# Mutating a minibinder against a MarR family regulator

The target was a DNA-binding MarR family transcriptional regulator from Micrococcales.

Target sequence: MGQAGGGQESRQDGTARRDAAGAADRARGADASGEATAEAGGEHPVGYWYPEHDSAIDVLTALRTYQAAHGDMRRRMSAGMDMNTTDLAALRYVIAHERHGEPLTPLGLARLLRISGASSSKLLDRLTASGHLQRVPNPHDRRSSVVVATEHGHTEVRERLDGLHARMQEAAEQVPEEARGEVAAFLRRIAGVLDAEITSDSPLSPVTRSPAPQRPSPRRG

Starting binder sequence: PSEEEIEELAKKVLEILKDLPPEDREELKKELKDFDGSSEEFKELRSYVRRVIFYLRWENGGGELTEEDKYFLLAMILDKIREIRRR

The two are predicted to dock like this:
Amino acid sequence: MGQAGGGQESRQDGTARRDAAGAADRARGADASGEATAEAGGEHPVGYWYPEHDSAIDVLTALRTYQAAHGDMRRRMSAGMDMNTTDLAALRYVIAHERHGEPLTPLGLARLLRISGASSSKLLDRLTASGHLQRVPNPHDRRSSVVVATEHGHTEVRERLDGLHARMQEAAEQVPEEARGEVAAFLRRIAGVLDAEITSDSPLSPVTRSPAPQRPSPRRG
Amino acid sequence: PSEEEIEELAKKVLEILKDLPPEDREELKKELKDFDGSSEEFKELRSYVRRVIFYLRWENGGGELTEEDKYFLLAMILDKIREIRRR
């Protein structure tokens, strides 16, 4: 027992990284440049000063920033739980299917996660070694096993969801009530655009997984 | 917590879970009806349930919860009730 854990926390966690809050100095560059609301005046939108500035581009740039932050957040959460984003998704699927009475086989889990069998095996070995999952005999085919979550796995999922949701809910509640509908409508419209691209009956293709084409360096010319 | 507060939470959650077979929801109905924690513990449960629902909708892009989401929600609520009871 004892993971006296406390003995050494995040070793390399360099201090400052942690107050990523400090790293957010960029985002919340709130340091002295706090005119975060440069457009607070409202009557001179950015486009007035920069004719090539397009407020629609600002919106899309913010969406891209959100996407990057979301990915970074998931990686940090995985590191803090000793799990990555895929590991958390695995725990959710395992918990749901156990609750349904149809616990997943390792193959079923790999299919739901859309990962290879080799990756699924590594994930299962990792989460079993960390005490989040365990294999038990398949009640419908004793030659095989199914995967269920341990009490530790359930507890860790609860704790991760609790902290993240509270902060996300608080952020959403800071949007003025009268603006929430338009924000939601825009985000649903973007979601609809993405769905149309994916539901053209084509599963994820190599092209959709390619990173955005690198912007070619402008050439003289 | 008052019987009305408990019933209000139960109504909200069971509406979300209405597509699940009744037998799958029966344990939740019983655990909510039999909740005997403090008012503060009930507020904690209610807040937690709202956060799980928010998370699931957010992961699902705001659409309807899938059947898997609903079973996950059910599991998380039952886990939280049992955690509170074990205190």
């Amino acid at each position: 027992m004892g993971q006296a854990g406390g003995g050494q926390e995040s070793r390399q966690d360099g201090t400052a990284r942690r107050d990523a809050a400090g790293a957010a100095d960029r985002a919340r560059g709130a340091d002295a440049s706090g005119e975060a609301t440069a457009e607070a005046g409202g009557e001179h939108p950015v486009g007035y000063w920069y004719p090539e500035h397009d407020s629609a581009i600002d919106v899309l740039t913010a969406l891209r920033t959100y996407q990057a932050a979301h990915g970074d957040m998931r990686r940090r959460m995985s590191a803090g739980m000793d799990m990555n984003t895929t590991d958390l998704a695995a725990l959710r699927y395992v918990i749901a299917h156990e609750r349904h009475g149809e616990p997943l086989t390792p193959l079923g889990l790999a299919r739901l996660l859309r990962i290879s069998g080799a990756s699924s095996s590594k994930l299962l070995d990792r989460l079993t070694a960390s005490g989040h999952l365990q294999r038990v005999p398949n009640p419908h085919d004793r030659r095989s096993s199914v995967v269920v979550a341990t009490e530790h796995g359930h507890t860790e999922v609860r704790e991760r969801l609790d902290g993240l949701h509270a902060r996300m809910q608080e952020a959403a509640e800071q949007v003025p009530e009268e603006a929430r509908g338009e924000v939601a409508a825009f985000l649903r419209r973007i979601a609809g655009v993405l769905d149309a691209e994916i539901t053209s009956d084509s599963p994820l293709s190599p092209v959709t997984r390619s990173p955005a084409p690198q912007r070619p360096s402008p050439r003289r010319g | 917590p008052s019987e009305e507060e408990i019933e209000e939470l139960a109504k909200k959650v069971l509406e979300i879970l209405k597509d699940l077979p009744p037998e799958d929801r029966e344990e939740l109905k019983k655990e909510l009806k039999d909740f005997d924690g403090s008012s503060e513990e009930f507020k904690e449960l209610r807040s937690y349930v709202r956060r799980v629902i928010f998370y699931l909708r957010w992961e699902n892009g705001g659409g309807e919860l899938t059947e898997e989401d609903k079973y996950f929600l059910l599991a998380m609520i039952l886990d939280k009730i049992r955690e509170i009871r074990r205190r």

All structures and effects on binding described here were computed, and only experiments could confirm them.

## Step 1: Y71→D

Y71, on the binder's fourth helix, lay against target A96, R99 and H100. With aspartate there, the design ranked far lower than the starting binder, which remained the incumbent. The variant could not be placed reliably on the target. A short, charged side chain probably could not replace the broad surface of the ring, even with an arginine nearby.

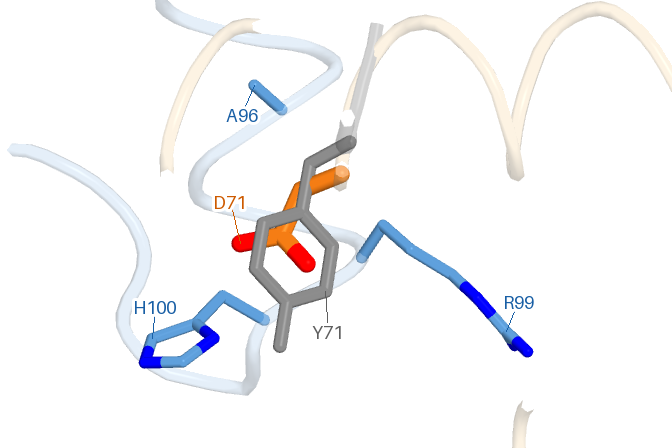
Y71→D beside target A96, R99 and H100, with the old side chain in gray, the new one in orange and target residues in blue. Throughout, dashed lines are the polar contacts of just the one model drawn; the discussion ignores those that don't recur across predictions.

## Step 2: L74→Y

Binder L74, about a turn further along, rested on target R99. Tyrosine was inferior by the score and was dropped. No dependable binding mode emerged, so one can only suggest that the larger ring fitted poorly beside the arginine.

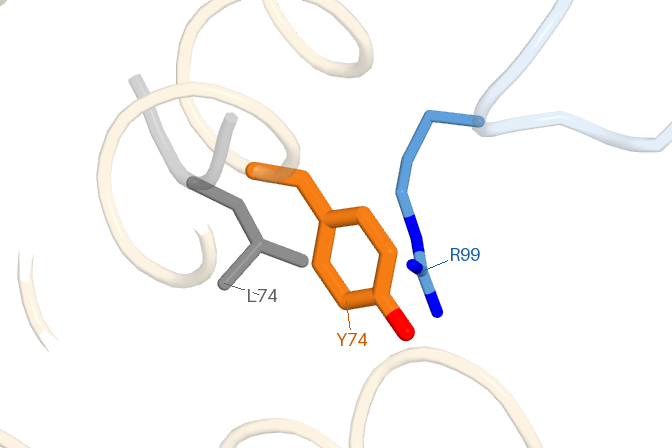
L74→Y with target R99.

## Step 3: S47→R

S47, on the binder's third helix, had no consistent contact with the target. The arginine variant ranked higher and became the incumbent. R47 found no lasting partner either, so direct contacts do not explain the gain. Arginine's greater preference for helices might have contributed.

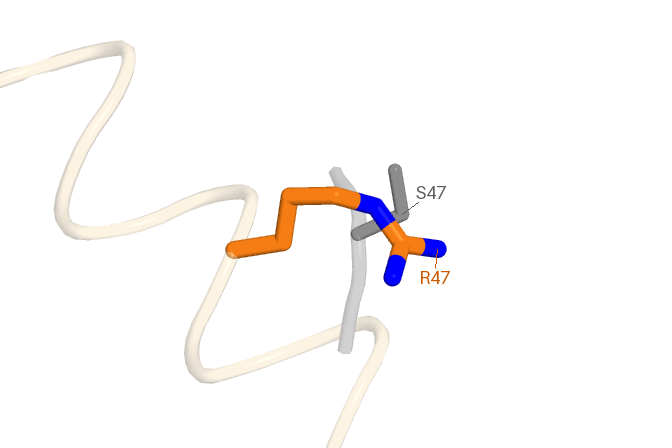
S47→R, with no target residue near enough to draw.

## Step 4: Y71→A

This mutation cut binder Y71, which covered target A96, R99 and H100, back to a methyl group. It ranked lower than the incumbent and was discarded. Alanine still touched A96 and H100 but no longer reached R99, suggesting that part of the ring's value lay in covering that arginine.

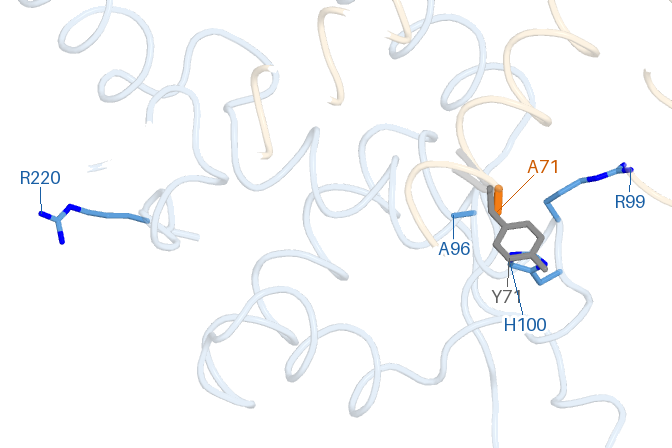
Y71→A with target A96, R99, H100 and R220.

## Step 5: R51→K

From the third helix, binder R51 formed salt bridges with target D162 and E170 and leaned on A166. Lysine proved inferior by the score and was not kept. The binder shifted, and K51 lay against target H165 without those salt bridges. Positive charge alone was apparently insufficient; the reach and forked tip of arginine may be needed to engage the acids.

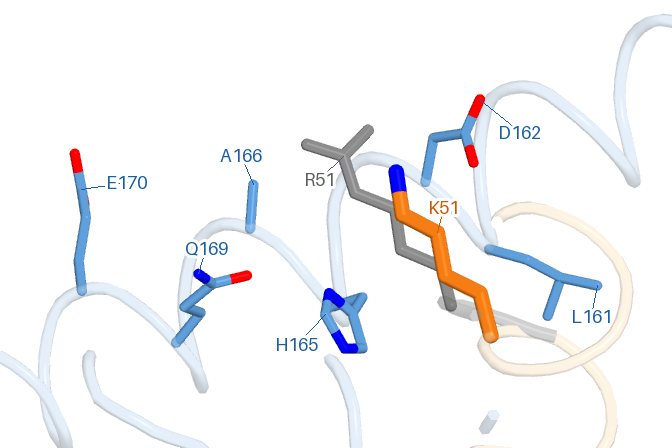
R51→K among target residues including D162, H165, A166 and E170.

## Step 6: Y71→L

Leucine was tried in place of the binder tyrosine lying over target A96, R99 and H100. The design ranked far lower, with no trustworthy placement, and the incumbent stood. Hydrophobicity evidently did not suffice, and a branched side chain may suit this surface less well than a flat ring.

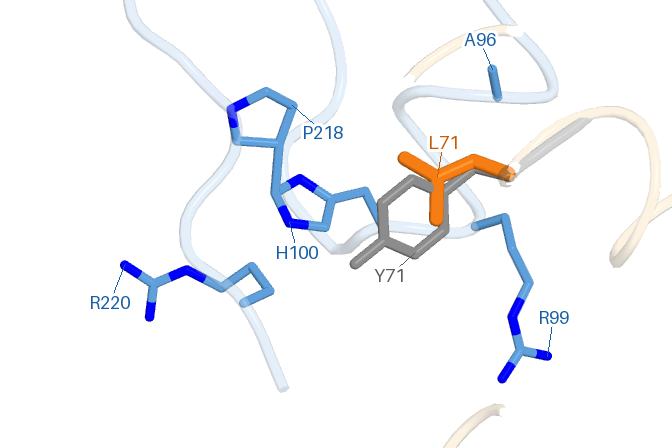
Y71→L laid onto the earlier design's pose, near target A96, R99, H100, P218 and R220.

## Step 7: E67→L

Binder E67, on the fourth helix, had no steady partner on the target. Leucine left the ranking essentially unchanged and was not adopted. It only grazed target H100, probably burying too little surface to matter.

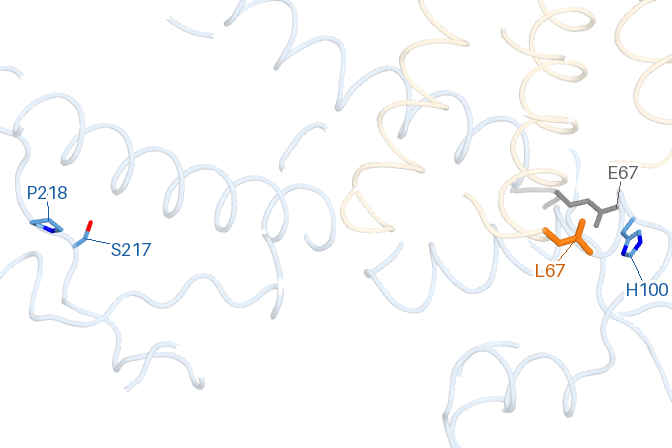
E67→L with target H100, S217 and P218.

## Step 8: Y55→L

Y55, on the binder's third helix, packed against target L88, R92, L161 and H165 and hydrogen-bonded to R92. The leucine variant ranked lower and was set aside. L55 kept L161 and H165 but lost L88 and R92, and new packing between binder D79 and target R158 did not compensate. The site appeared to reward both the length of tyrosine and its polar tip.

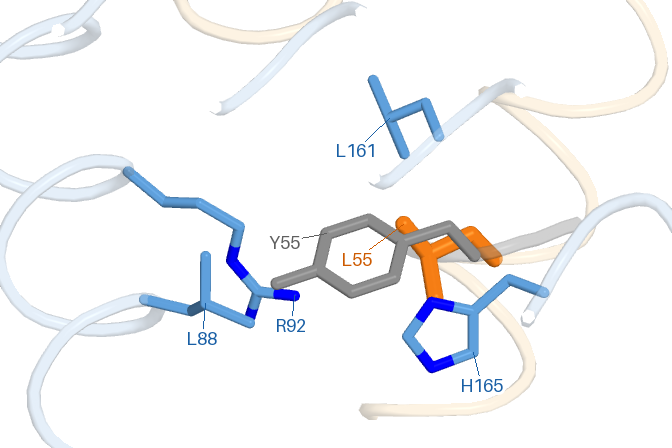
Y55→L with target L88, R92, L161 and H165.

## Step 9: W58→F

About a turn along the same helix, binder W58 sat against target H165 and M168. Phenylalanine was far inferior by the score, leaving the incumbent in place. F58 retained only M168, and the binder moved, bringing its R51 against target H165. The larger indole may have helped to fix the helix in position.

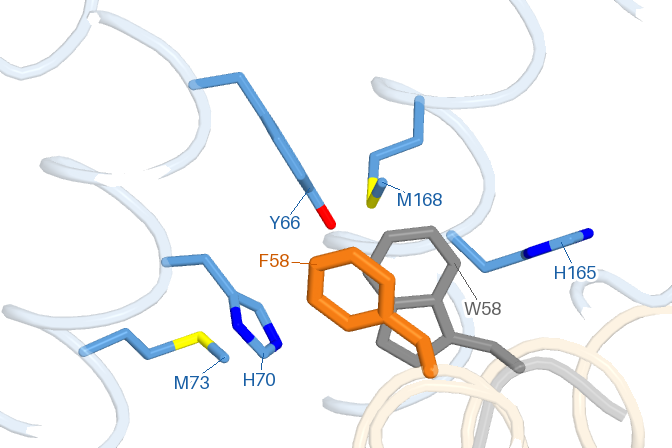
W58→F with target Y66, H70, M73, H165 and M168.

## Step 10: F72→W

Binder F72 reached from the fourth helix into a largely nonpolar patch formed by target R92, I95, V157 and L161. With tryptophan the design ranked far lower and was rejected. Its position on the target was uncertain, but a plausible reading is that the patch had room for a phenyl ring and not for an indole.

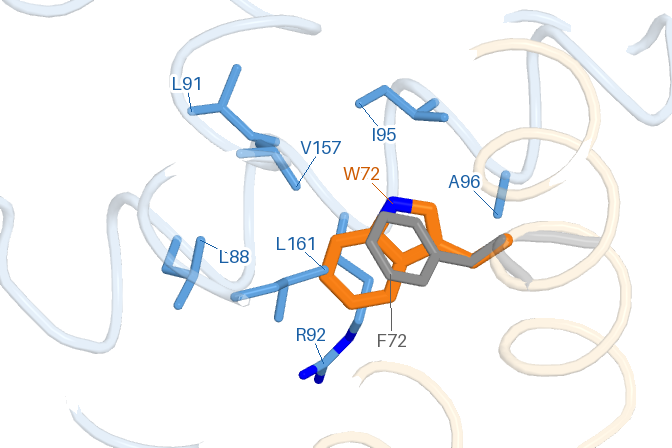
F72→W laid onto the earlier design's pose, among target residues including R92, I95, V157 and L161.

## Step 11: Y71→S

Here a small polar residue replaced binder Y71 at target A96, R99 and H100. Serine ranked far lower, gave no reliable complex and was not retained. Like aspartate, alanine and leucine, it lacked the aromatic face that this patch seemed to favor. Alanine may have suffered least because it supports a helix while adding neither polarity nor awkward bulk.

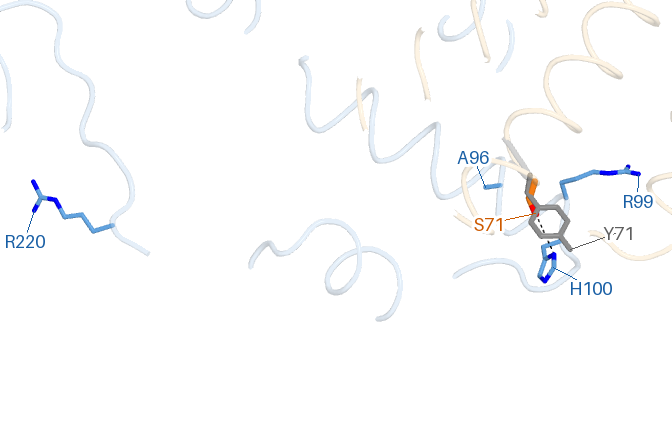
Y71→S with target A96, R99, H100 and R220.

## Step 12: E27→D

E27, on the binder's second helix, made a salt bridge with target R99. Shortening it to aspartate left the design about level with the incumbent, which stayed. D27 preserved the bridge, so either acid could apparently serve. Salt bridges from binder D24 to target R99 and from binder R86 to target E151 disappeared without evident cost.

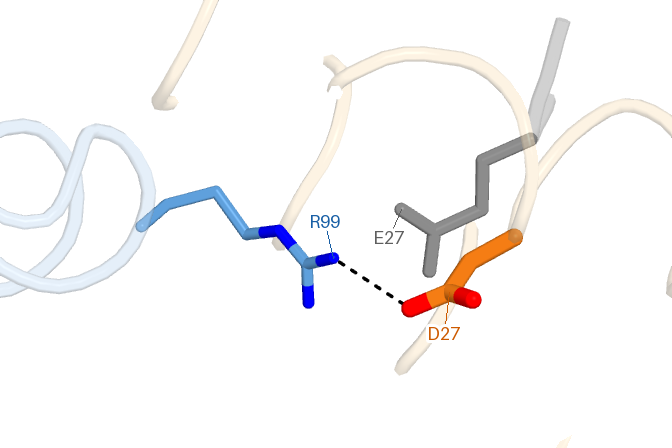
E27→D with target R99.

## Step 13: Y55→V

Valine replaced binder Y55, which spanned target L88, R92, L161 and H165 and hydrogen-bonded to R92. By the score it was far inferior, and it was discarded. V55 touched only target L161 and L164 in a shifted complex, where binder R51 left target A166 for H165 and binder W58 met target H70. Shorter than leucine and less comfortable in a helix, valine probably filled the tyrosine's space even more poorly.

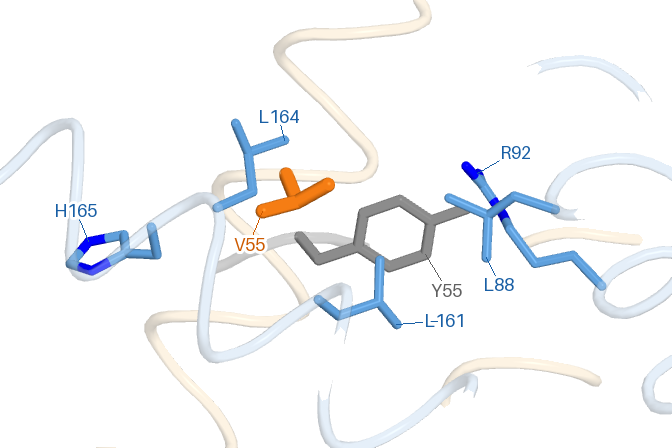
Y55→V with target L88, R92, L161, L164 and H165.

## Step 14: E67→S

Binder E67, which had no persistent target contact, was changed to serine. This variant ranked lower and was not carried forward. S67 also lacked a partner, but contacts changed elsewhere: binder D24 and E27 lost their bridges to target R99, and binder Y48 left target R158. Binder D79 picked up target R99, and binder E68 met target L112. Since leucine had been tolerated, serine's weaker helix preference seems a likelier cause than the lost charge.

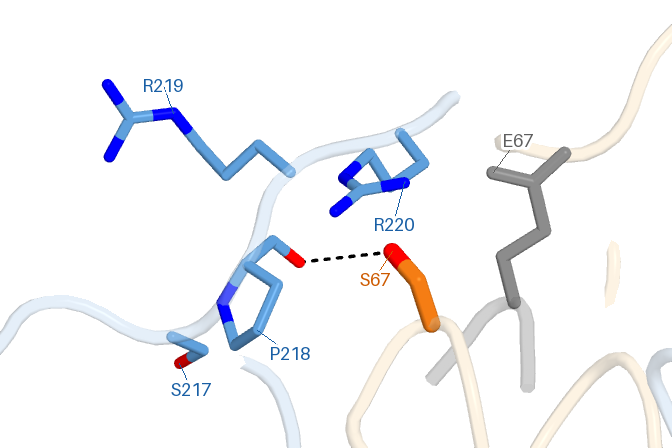
E67→S with target S217, P218, R219 and R220.

## Step 15: F54→D

F54, on the binder's third helix, packed against target H165, M168 and Q169. The aspartate variant ranked about the same and did not displace the incumbent. D54 kept only Q169 and sat near the like-charged target E173. New packing of binder Y48 on target D162, and of binder M76 on target V157 and R158, may have offset the loss.

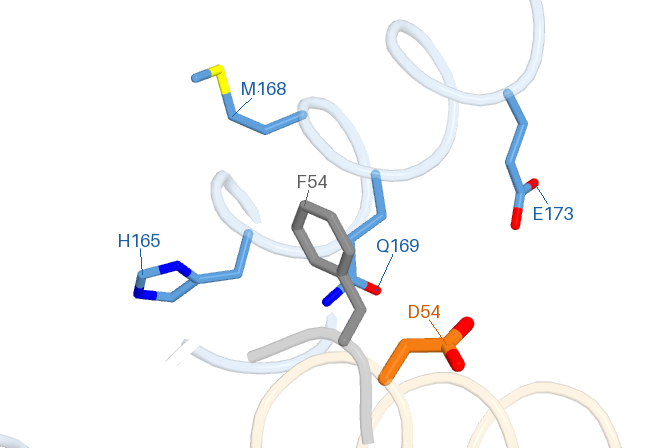
F54→D with target H165, M168, Q169 and E173.

## Step 16: Y48→F

Binder Y48, also on the third helix, lay against target R158. Removing its hydroxyl gave a design that ranked far higher and became the incumbent. F48 packed on both R158 and D162, while binder M76 gained target V157 and binder D79 packed against R158. The hydroxyl may have been costly to bury or may have kept the helices from seating closely, although these modest contact changes do not fully explain so large a gain.

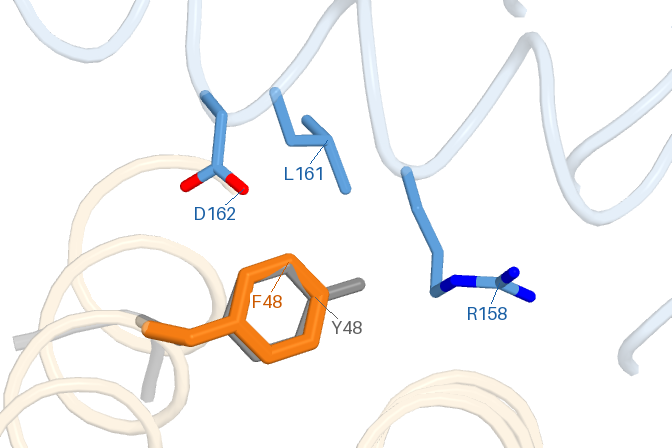
Y48→F with target R158, L161 and D162.

## Step 17: S39→D

S39, early in the binder's third helix, made no regular contact with the target. Aspartate was superior by the score, and this design took over as the incumbent. D39 made no such contact either, so the interface offers no explanation. An acid near the amino end of a helix can stabilize it, which may have happened here.

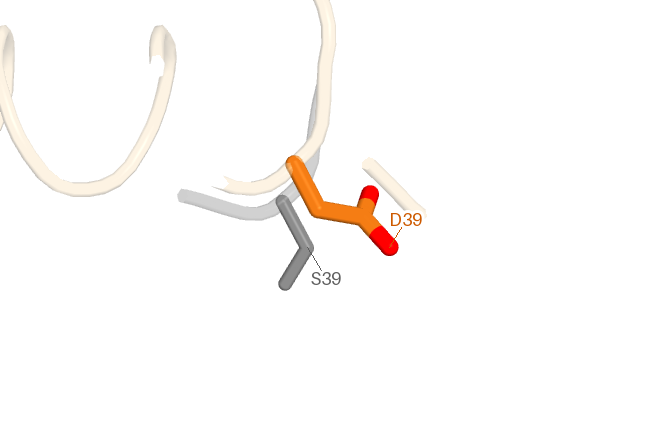
S39→D, with no target residue within drawing range.

## Step 18: R86→K

At the end of the binder's fourth helix, R86 formed a salt bridge with target E151 while sitting near the like-charged target R158. Lysine ranked lower, so arginine stayed. K86 kept the E151 bridge, but the one between binder K80 and target D162 vanished. That distant loss may have contributed, though the local contacts gave no clear reason.

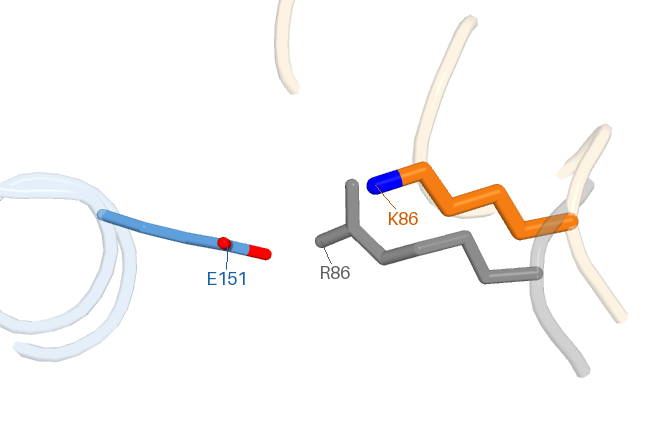
R86→K with target E151.

## The resulting design

The best design carried S39→D, S47→R and Y48→F. It ranked far higher than the starting binder and had a confidently predicted interface.

Final binder sequence: PSEEEIEELAKKVLEILKDLPPEDREELKKELKDFDGSDEEFKELRRFVRRVIFYLRWENGGGELTEEDKYFLLAMILDKIREIRRR

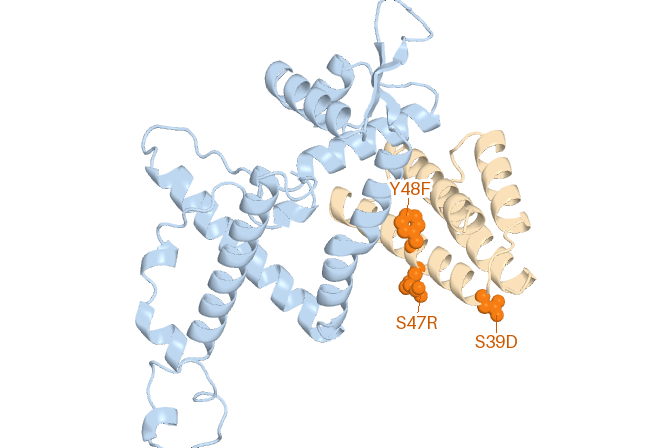
The final complex, with the target in pale blue, the binder in pale orange and side chains that differ from the start as orange spheres.

## What this target wants from a binder

The predictions favor an aromatic core on the binder's third and fourth helices, with each ring matched to its site. Binder Y55 supplies packing and a hydrogen bond at target R92, W58 rests on target H165, Y71 covers target A96, R99 and H100, and F72 fills the patch around target I95, V157 and L161. Against target R158 and D162, binder position 48 is predicted to do much better with phenylalanine than with tyrosine.

Around this core, the models favor arginine over lysine at binder position 51, facing target D162, and at 86, facing target E151. Target R99 accepts either acid at binder position 27 and prefers leucine to tyrosine at 74. Binder D79 and E83 also pair with target R158, though neither was tested. Away from the contacts, binder D39 and R47 are favored, possibly for their effect on the helix.

The changes to avoid, by these predictions, are shrinking binder Y55, W58 or Y71, enlarging F72 or L74, and placing serine at 67. Contact alone was a poor guide to importance, since binder F54 touched the target yet gave way to aspartate with little predicted effect.